# A nanobody against a bacterial DUF6429 domain-containing protein

The target was a bacterial DUF6429 domain-containing protein, possibly one domain of a longer chain, and the binder was a 117-residue nanobody (VHH). All structures and binding effects described here were computed, and none was measured in an experiment.

Target sequence: MQKDKINMLTLLLLYLNSWEEKGYFEPVRRAWKGHDFDTLNKLEEEGLITQSKTAKSLFLTEKGIEVAKGLESLLNNLKVE

Starting nanobody: QVQLQESGGGLVQAGGSLRLSCKASGITVSNTINTWYRQAPGKERELVALILKSGMILTVDSVKGRFTISRDNVQNTVYLEMNNLKPEDTAVYYCNAEEPKNLYEYWGQGTQVTVSS

Predicted structure:
Amino acid sequence: MQKDKINMLTLLLLYLNSWEEKGYFEPVRRAWKGHDFDTLNKLEEEGLITQSKTAKSLFLTEKGIEVAKGLESLLNNLKVE
Amino acid sequence: QVQLQESGGGLVQAGGSLRLSCKASGITVSNTINTWYRQAPGKERELVALILKSGMILTVDSVKGRFTISRDNVQNTVYLEMNNLKPEDTAVYYCNAEEPKNLYEYWGQGTQVTVSS
């Protein structure tokens, strides 16, 4: 489905633009919410991100990071110089 | 209460096939993220394939085209069909189920797959 591909590419984009935040028991990865609301809600329903109602950023879950890393292989043939 | 029971591992020659099964009780697999991991001796556990609650499948490059994850909602069972097996696929394979809402994970005991050349 085209929407499913958009959702997964959004997850990959979230991961690629994410940062590690200290100050928790374990380091967490966060990313900005600047994406379609329905897409973010679907990613959360799948257990791939966790959103805060009041923050402009979200957390990637462990499973979300694993999925994003697998999707990143789609970029293996790209050269960034 | 929640149990994942893996079966179907064993010794097989290179080029051979195995089907791993992960029978779940106490949880409905179609409501979870289902993942197969593997761990070879002296190596870290690595993801092999997963299937999301929605049914979207991710398979890692090293096994793409050879391994297929699926689930049978009637039997409440997750499968890993492994074809064209190679010695580097030798590992203990673990079934994992995660509830997306609360992020609770459940693990099977592991099943040994040994691929001889």
């Amino acid at each position: 489905m085209q929407k499913d591909k958009i959702n997964m590419l959004t997850l990959l984009l979230l991961y690629l633009n994410s940062w590690e935040e200290k100050g928790y028991f374990e380091p967490v990865r966060r990313a900005w919410k600047g994406h379609d609301f329905d897409t973010l809600n679907k990613l959360e329903e799948e257990g791939l991100i966790t959103q805060s109602k009041t923050a402009k950023s979200l957390f990637l879950t462990e499973k979300g990071i694993e999925v994003a890393k697998g999707l990143e292989s789609l970029l293996n043939n790209l050269k960034v110089e | 209460q929640v149990q994942l029971q893996e079966s179907g591992g064993g010794l097989v020659q290179a080029g051979g096939s195995l089907r791993l099964s992960c029978k779940a009780s106490g949880i409905t697999v179609s409501n979870t993220i289902n993942t197969w991991y593997r761990q070879a001796p002296g190596k870290e556990r690595e993801l092999v394939a997963l299937i999301l609650k929605s049914g979207m499948i991710l398979t890692v490059d090293s096994v793409k085209g050879r391994f297929t994850i699926s689930r049978d909602n009637v039997q409440n069972t997750v499968y890993l069909e492994m074809n064209n097996l190679k010695p580097e696929d030798t590992a203990v394979y673990y079934c994992n189920a995660e509830e997306p809402k609360n992020l609770y994970e459940y693990w099977g005991q592991g099943t040994q797959v040994t691929v001889s050349s």

Residues are numbered sequentially along each chain, not by an antibody convention.

The starting design sat on a largely helical face of the target. Nanobody residues T35, Y37 and N96 hydrogen-bonded to target K63, while E105 formed a salt bridge with it and lay near the like-charged target E62. In CDR2, K53 and S54 hydrogen-bonded to target E46, and L50, L52, M56 and L58 covered a mostly nonpolar patch including target M8, L48 and V67. In CDR3, P100 and L103 rested on target E46 and T61, respectively.

Each step mutated the parent, meaning the best design up to that point, and was judged against it. Mutations always refer to the nanobody.

## Step 1: T35N

T35N was predicted to bind worse. In the parent, this CDR1 threonine hydrogen-bonded to target K63. Asparagine can also accept a hydrogen bond, but the variant could not be placed reliably on the target, suggesting that shape mattered as well as polarity.

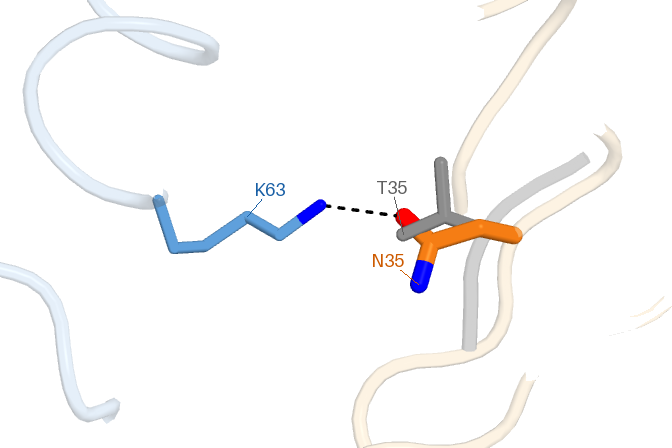
T35N beside target K63, with the old side chain in gray, the new one in orange and target residues in blue. Only one of the repeated predictions is pictured each time, with dashes for its possible hydrogen bonds; the description keeps to bonds found in a majority of the models.

## Step 2: S54V

With S54V, the modelled interface deteriorated sharply. This CDR2 serine had hydrogen-bonded to target E46 through both backbone and side chain, whereas the variant had no dependable pose. A branched, nonpolar group was probably hard to accommodate so close to a carboxylate.

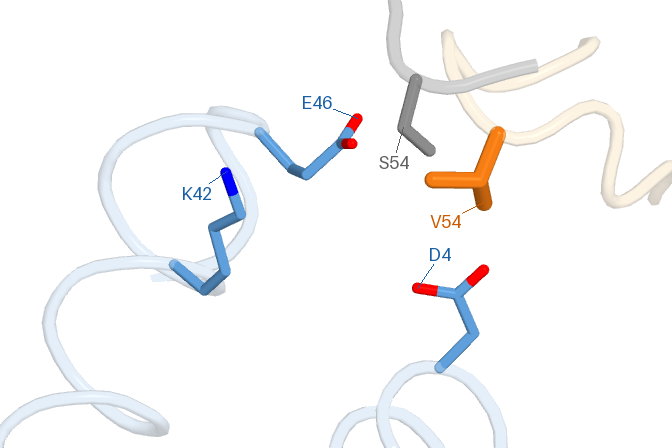
S54V with target D4, K42 and E46.

## Step 3: S54Q

S54Q was expected to reduce affinity greatly. Glutamine offered a polar group for target E46, yet no convincing complex emerged. Together with the valine result, this suggested that position 54 had little room for more than serine.

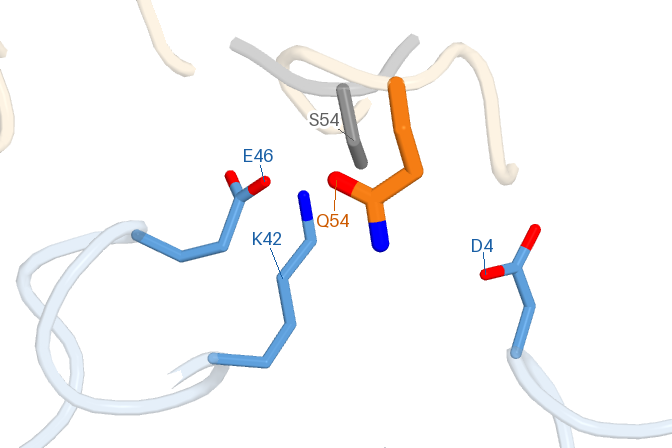
S54Q with target D4, K42 and E46.

## Step 4: I33V

I33V was predicted to strengthen binding and became the parent. The CDR1 isoleucine had packed against target K63, while valine, one carbon smaller, only grazed K63 and E46. The trim may have eased crowding, although the contacts alone did not explain the gain.

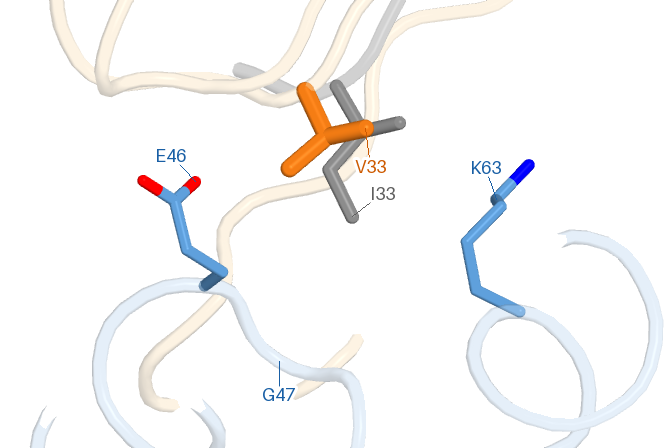
I33V with target E46, G47 and K63.

## Step 5: N96L/E98D/P100T/L103M

The modelled interface deteriorated with the CDR3 mutations N96L/E98D/P100T/L103M. D98 gained a salt bridge to target K63, and T100 hydrogen-bonded to the backbone of target E45. However, L96 could not keep the asparagine's bond to K63, M103 left target G47 and T61, and framework residue Y37 lost its K63 bond too. The losses apparently outweighed the new polar contacts, though no single mutation could be blamed.

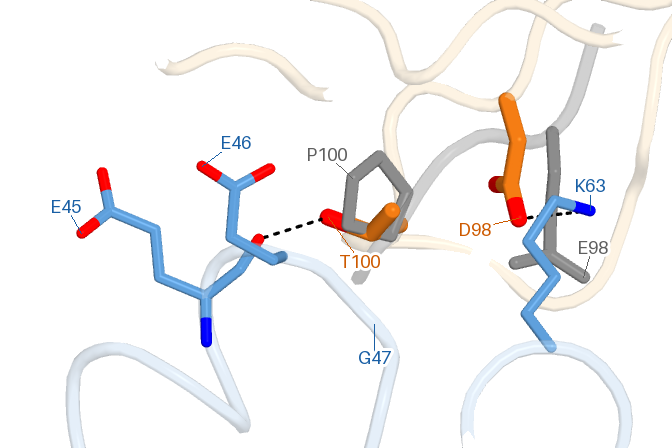
P100T and E98D with target E45, E46, G47 and K63.

## Step 6: L52G/S54D/E98Y/L103V

L52G/S54D/E98Y/L103V was predicted to bind far worse, and its orientation on the target was uncertain. The set removed the leucine lying on target M8, E46 and L48, put an acid next to E46, and altered the CDR3 residues touching target K63 and T61. Lost packing and charge repulsion were both plausible causes.

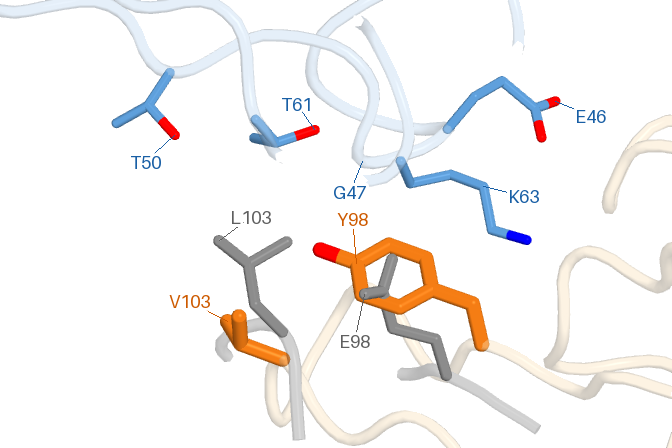
E98Y and L103V with target E46, G47, T50, T61 and K63.

## Step 7: M56F

M56F was expected to enhance affinity and was carried forward alongside I33V. Both the old and new CDR2 side chains packed against target M8. Phenylalanine probably covered the same partner better, since a broad, rigid aromatic ring pairs well with methionine.

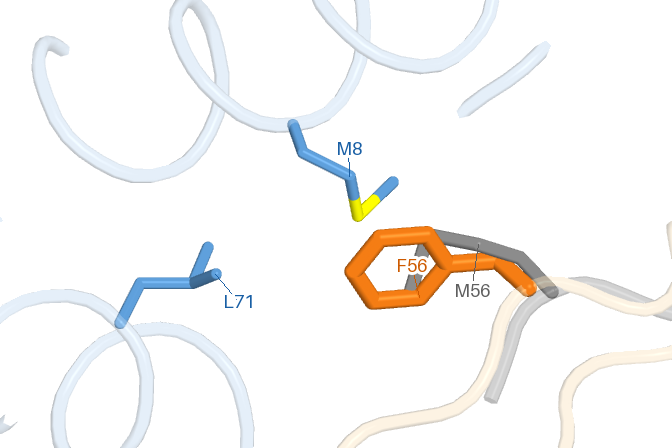
M56F with target M8 and L71.

## Step 8: K53D

Binding was predicted to weaken severely with K53D. The CDR2 lysine had hydrogen-bonded to the backbone of target E45 and, through its own backbone, to E46. The variant found no reliable placement. Aspartate lacks lysine's reach and donor group, and it would probably be repelled by these glutamates.

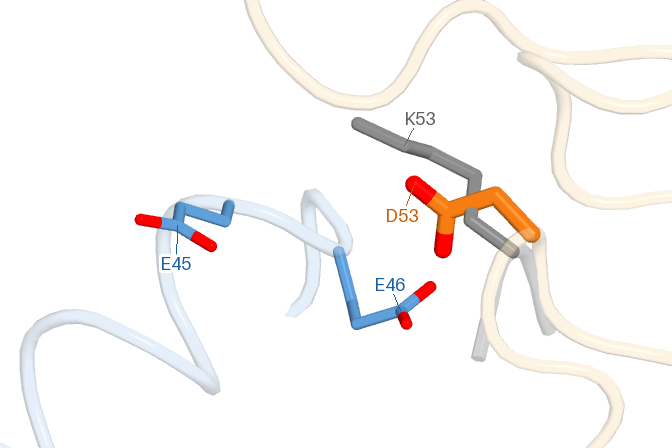
K53D laid onto the parent's pose, with target E45 and E46.

## Step 9: L52G

L52G alone was predicted to bind far worse, with no well-defined complex. Leucine had bridged target M8, E46 and L48, and glycine would leave that space empty while loosening CDR2. This mutation could have accounted for the result of step 6, although its companions there were not thereby shown to be harmless.

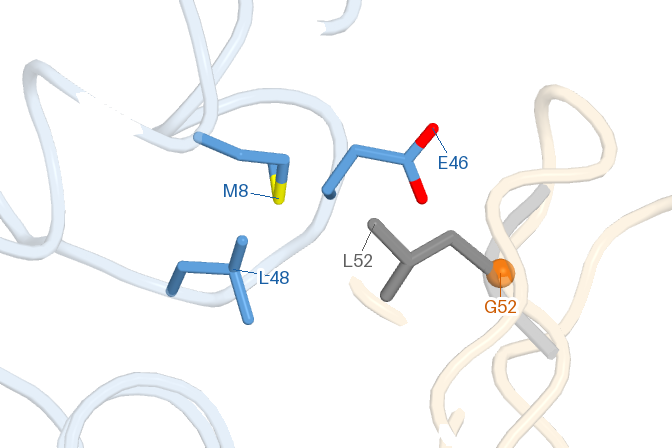
L52G laid onto the parent's pose, with target M8, E46 and L48.

## Step 10: E99P

The modelled interface deteriorated markedly with E99P. Neither residue made lasting contact with the target, but nanobody V33 and E98 came away from target K63, and P100 from target E46. A second proline directly before P100 probably bent CDR3 out of its binding shape.

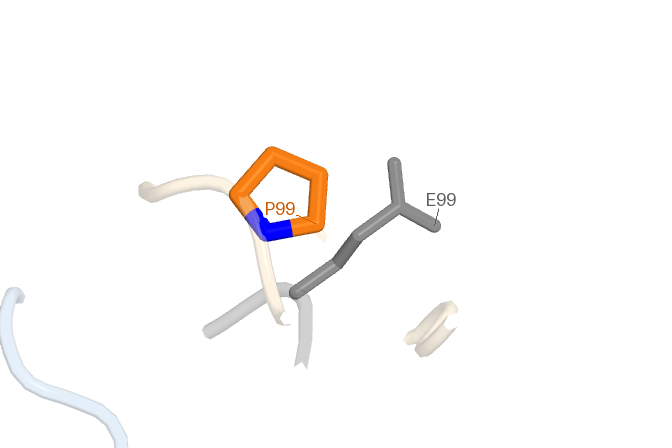
E99P, with no target residue close enough to be drawn.

## Step 11: K53R/F56Y/L58Y/N96Q

K53R/F56Y/L58Y/N96Q was expected to reduce affinity substantially, and the variant could not be docked with confidence. Every replacement was larger than the original. Two brought hydroxyl groups to positions that had packed on target M8, V67 and G70, and two lengthened the partners of target E45 and K63. Crowding was a possible cause, but the individual effects were unresolved.

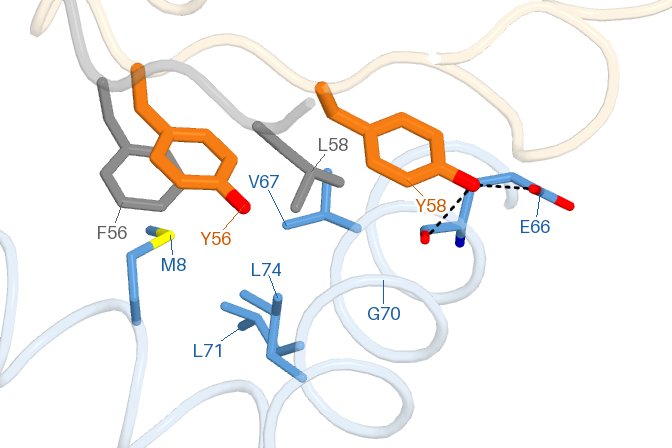
L58Y and F56Y with target M8, E66, V67, G70, L71 and L74.

## Step 12: E98L/E99V/N102T/Y104V

E98L/E99V/N102T/Y104V was predicted to bind better, and all four CDR3 mutations entered the parent. L98 kept the glutamate's packing against target K63 and extended it to G47, while P100 gained contact with target E45. Positions 99, 102 and 104 still made no sustained contact.

The gain came even though nanobody V33 left target K63, L47 left target E66, and S54 lost its side-chain bond to target E46. Better nonpolar packing and less negative charge near an acidic surface may both have helped, but the credit belonged to the set as a whole.

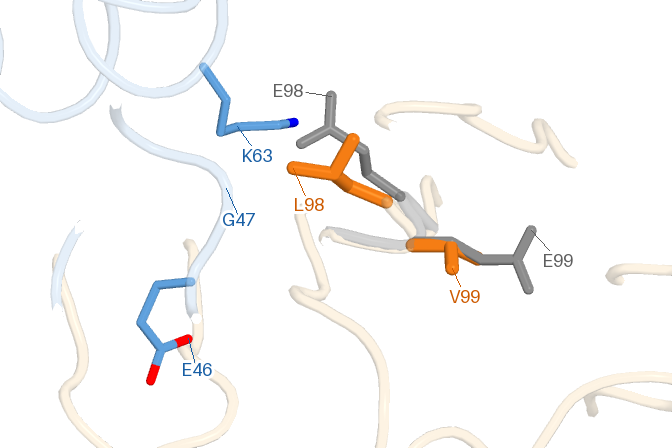
E98L and E99V with target E46, G47 and K63.

## Step 13: E105D

E105D left predicted binding essentially unchanged and was not kept. The shorter CDR3 acid gave up the salt bridge to target K63 but also withdrew from target E62. Nanobody L50 and N96 lost their K63 contacts, while L47 regained target E66. Relief of repulsion may have helped to offset the lost attraction.

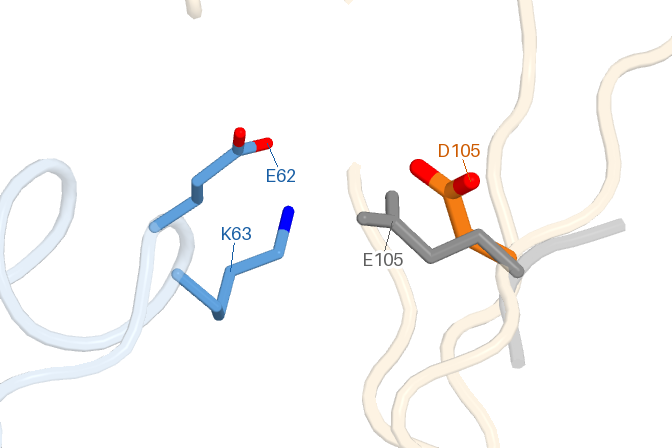
E105D with target E62 and K63.

## Step 14: K53Y

K53Y was predicted to weaken binding greatly. Tyrosine preserved the backbone bond to target E46 but lost lysine's packing there and its bond to the target E45 backbone. The P100 contact with E45 and the E105 salt bridge also disappeared, although S54 recovered its side-chain bond. Since this neutral replacement also fared badly, lysine's positive charge or flexible reach appeared useful in itself.

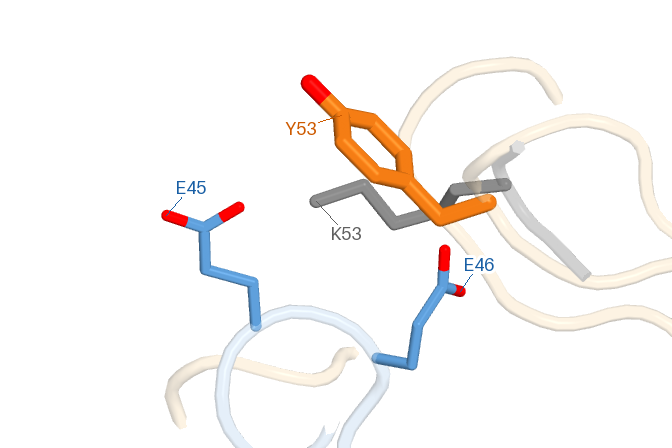
K53Y with target E45 and E46.

## Step 15: L52H

L52H was predicted to bind much worse, and no trustworthy pose was obtained. Unlike glycine, histidine supplied bulk, but its flat, polar ring was probably a poor match for target M8 and L48. The two replacements together pointed to a need for a well-fitting nonpolar side chain.

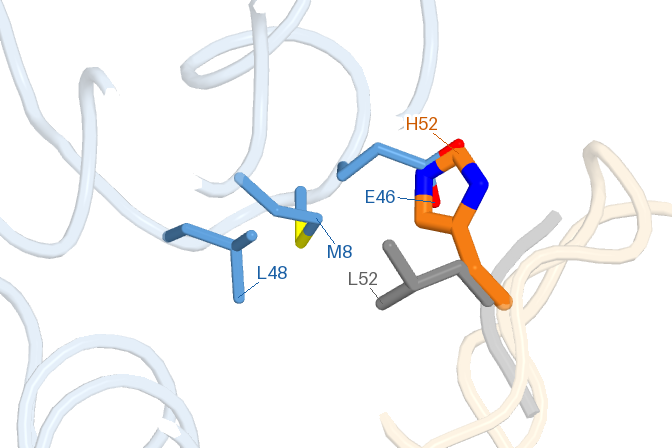
L52H laid onto the parent's pose, with target M8, E46 and L48.

## Step 16: V33P/K53F/L98I/L103V

With V33P/K53F/L98I/L103V, the modelled interface deteriorated severely and the binding mode became uncertain. The original residues had all touched the target's E45–G47 stretch. Loss of K53 was a likely contributor, given steps 8 and 14, but the CDR1 proline and the two β-branched CDR3 residues could also have disturbed the fit.

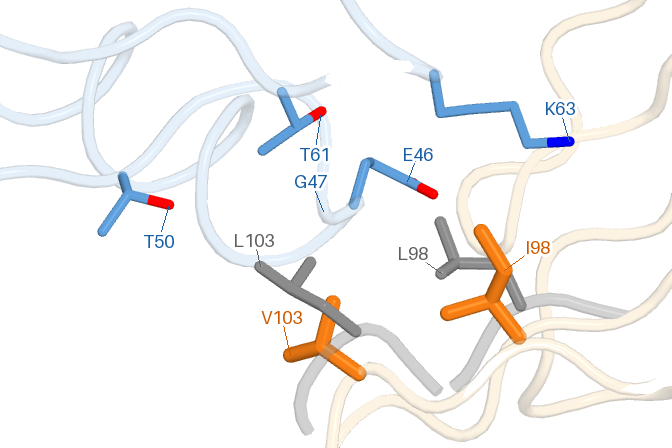
L98I and L103V laid onto the parent's pose, with target E46, G47, T50, T61 and K63.

## Step 17: P100H

P100H was expected to reduce affinity. Histidine packed against target E45 and E46 just as proline had, so the contacts offered no explanation. Proline's constrained backbone may have helped hold CDR3 in shape.

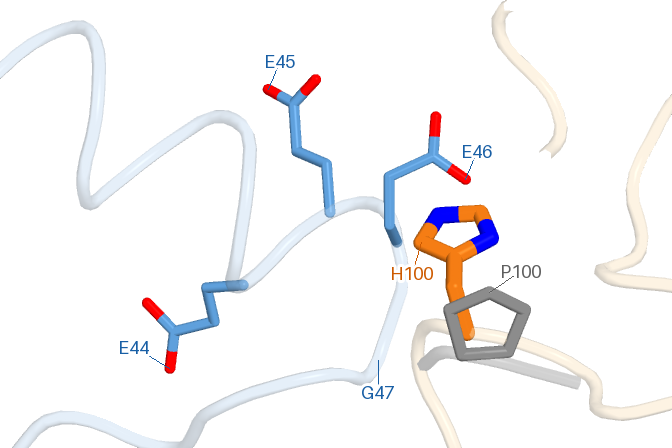
P100H with target E44, E45, E46 and G47.

## Step 18: L103E

Predicted binding weakened with L103E. The CDR3 leucine had lain against target G47 and T61, whereas glutamate only brushed T50. Nanobody V33 regained contact with target K63, but this did not compensate. The site seemed to suit leucine's shape and nonpolar surface better than a carboxylate that favors water.

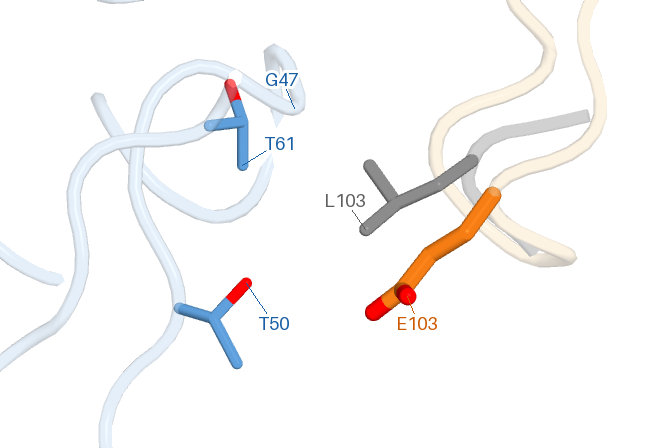
L103E with target G47, T50 and T61.

## Step 19: T35H

T35H was predicted to bind far worse. Histidine kept the hydrogen bond to target K63 and added packing against it, but nanobody L50, N96 and E105 all lost their contacts with that lysine. The ring probably disrupted the arrangement around K63. As asparagine had suggested, a hydrogen-bonding group alone could not replace compact threonine.

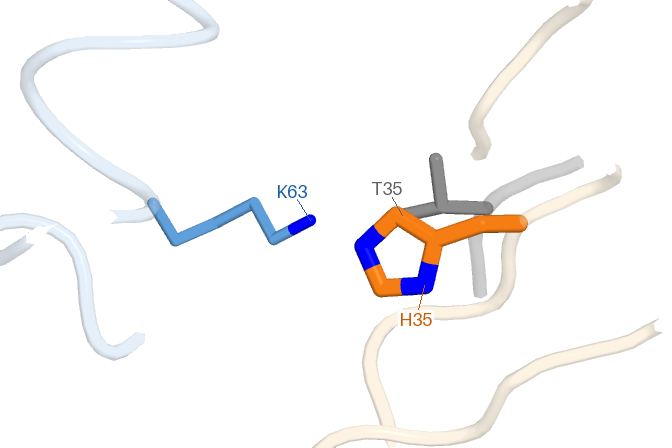
T35H with target K63.

## The resulting design

The best design was the parent established in step 12, carrying I33V/M56F/E98L/E99V/N102T/Y104V. It had a confidently modelled interface and was predicted to bind far better than the starting nanobody.

Final nanobody: QVQLQESGGGLVQAGGSLRLSCKASGITVSNTVNTWYRQAPGKERELVALILKSGFILTVDSVKGRFTISRDNVQNTVYLEMNNLKPEDTAVYYCNALVPKTLVEYWGQGTQVTVSS

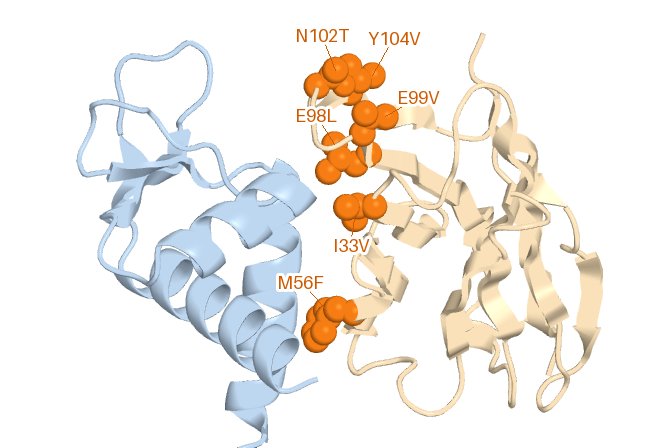
The final complex, with the target in pale blue, the nanobody in pale orange and the side chains that differ from the start as orange spheres.

## What the predictions favor on this target

Around target K63, the predictions favored several cooperating partners: a compact threonine at nanobody position 35, hydrogen bonds from Y37 and N96, and packing from L50 and L98. Nearby, valine suited position 33 better than isoleucine. The E105 salt bridge, close to target E62, appeared dispensable.

At target E45 and E46, they favored lysine at nanobody position 53, a small serine at 54 and proline at 100. The nonpolar surfaces were best served by L52 against target M8 and L48, an aromatic F56 against M8, and L103 against G47 and T61, with L58 retained over V67 and G70.

The changes to avoid were larger side chains at 35 or 54, an acid or aromatic ring at 53, a cavity or polar ring at 52, an acid at 103 and proline at 99. In these models, a new contact was of little value if it cost the interactions around it.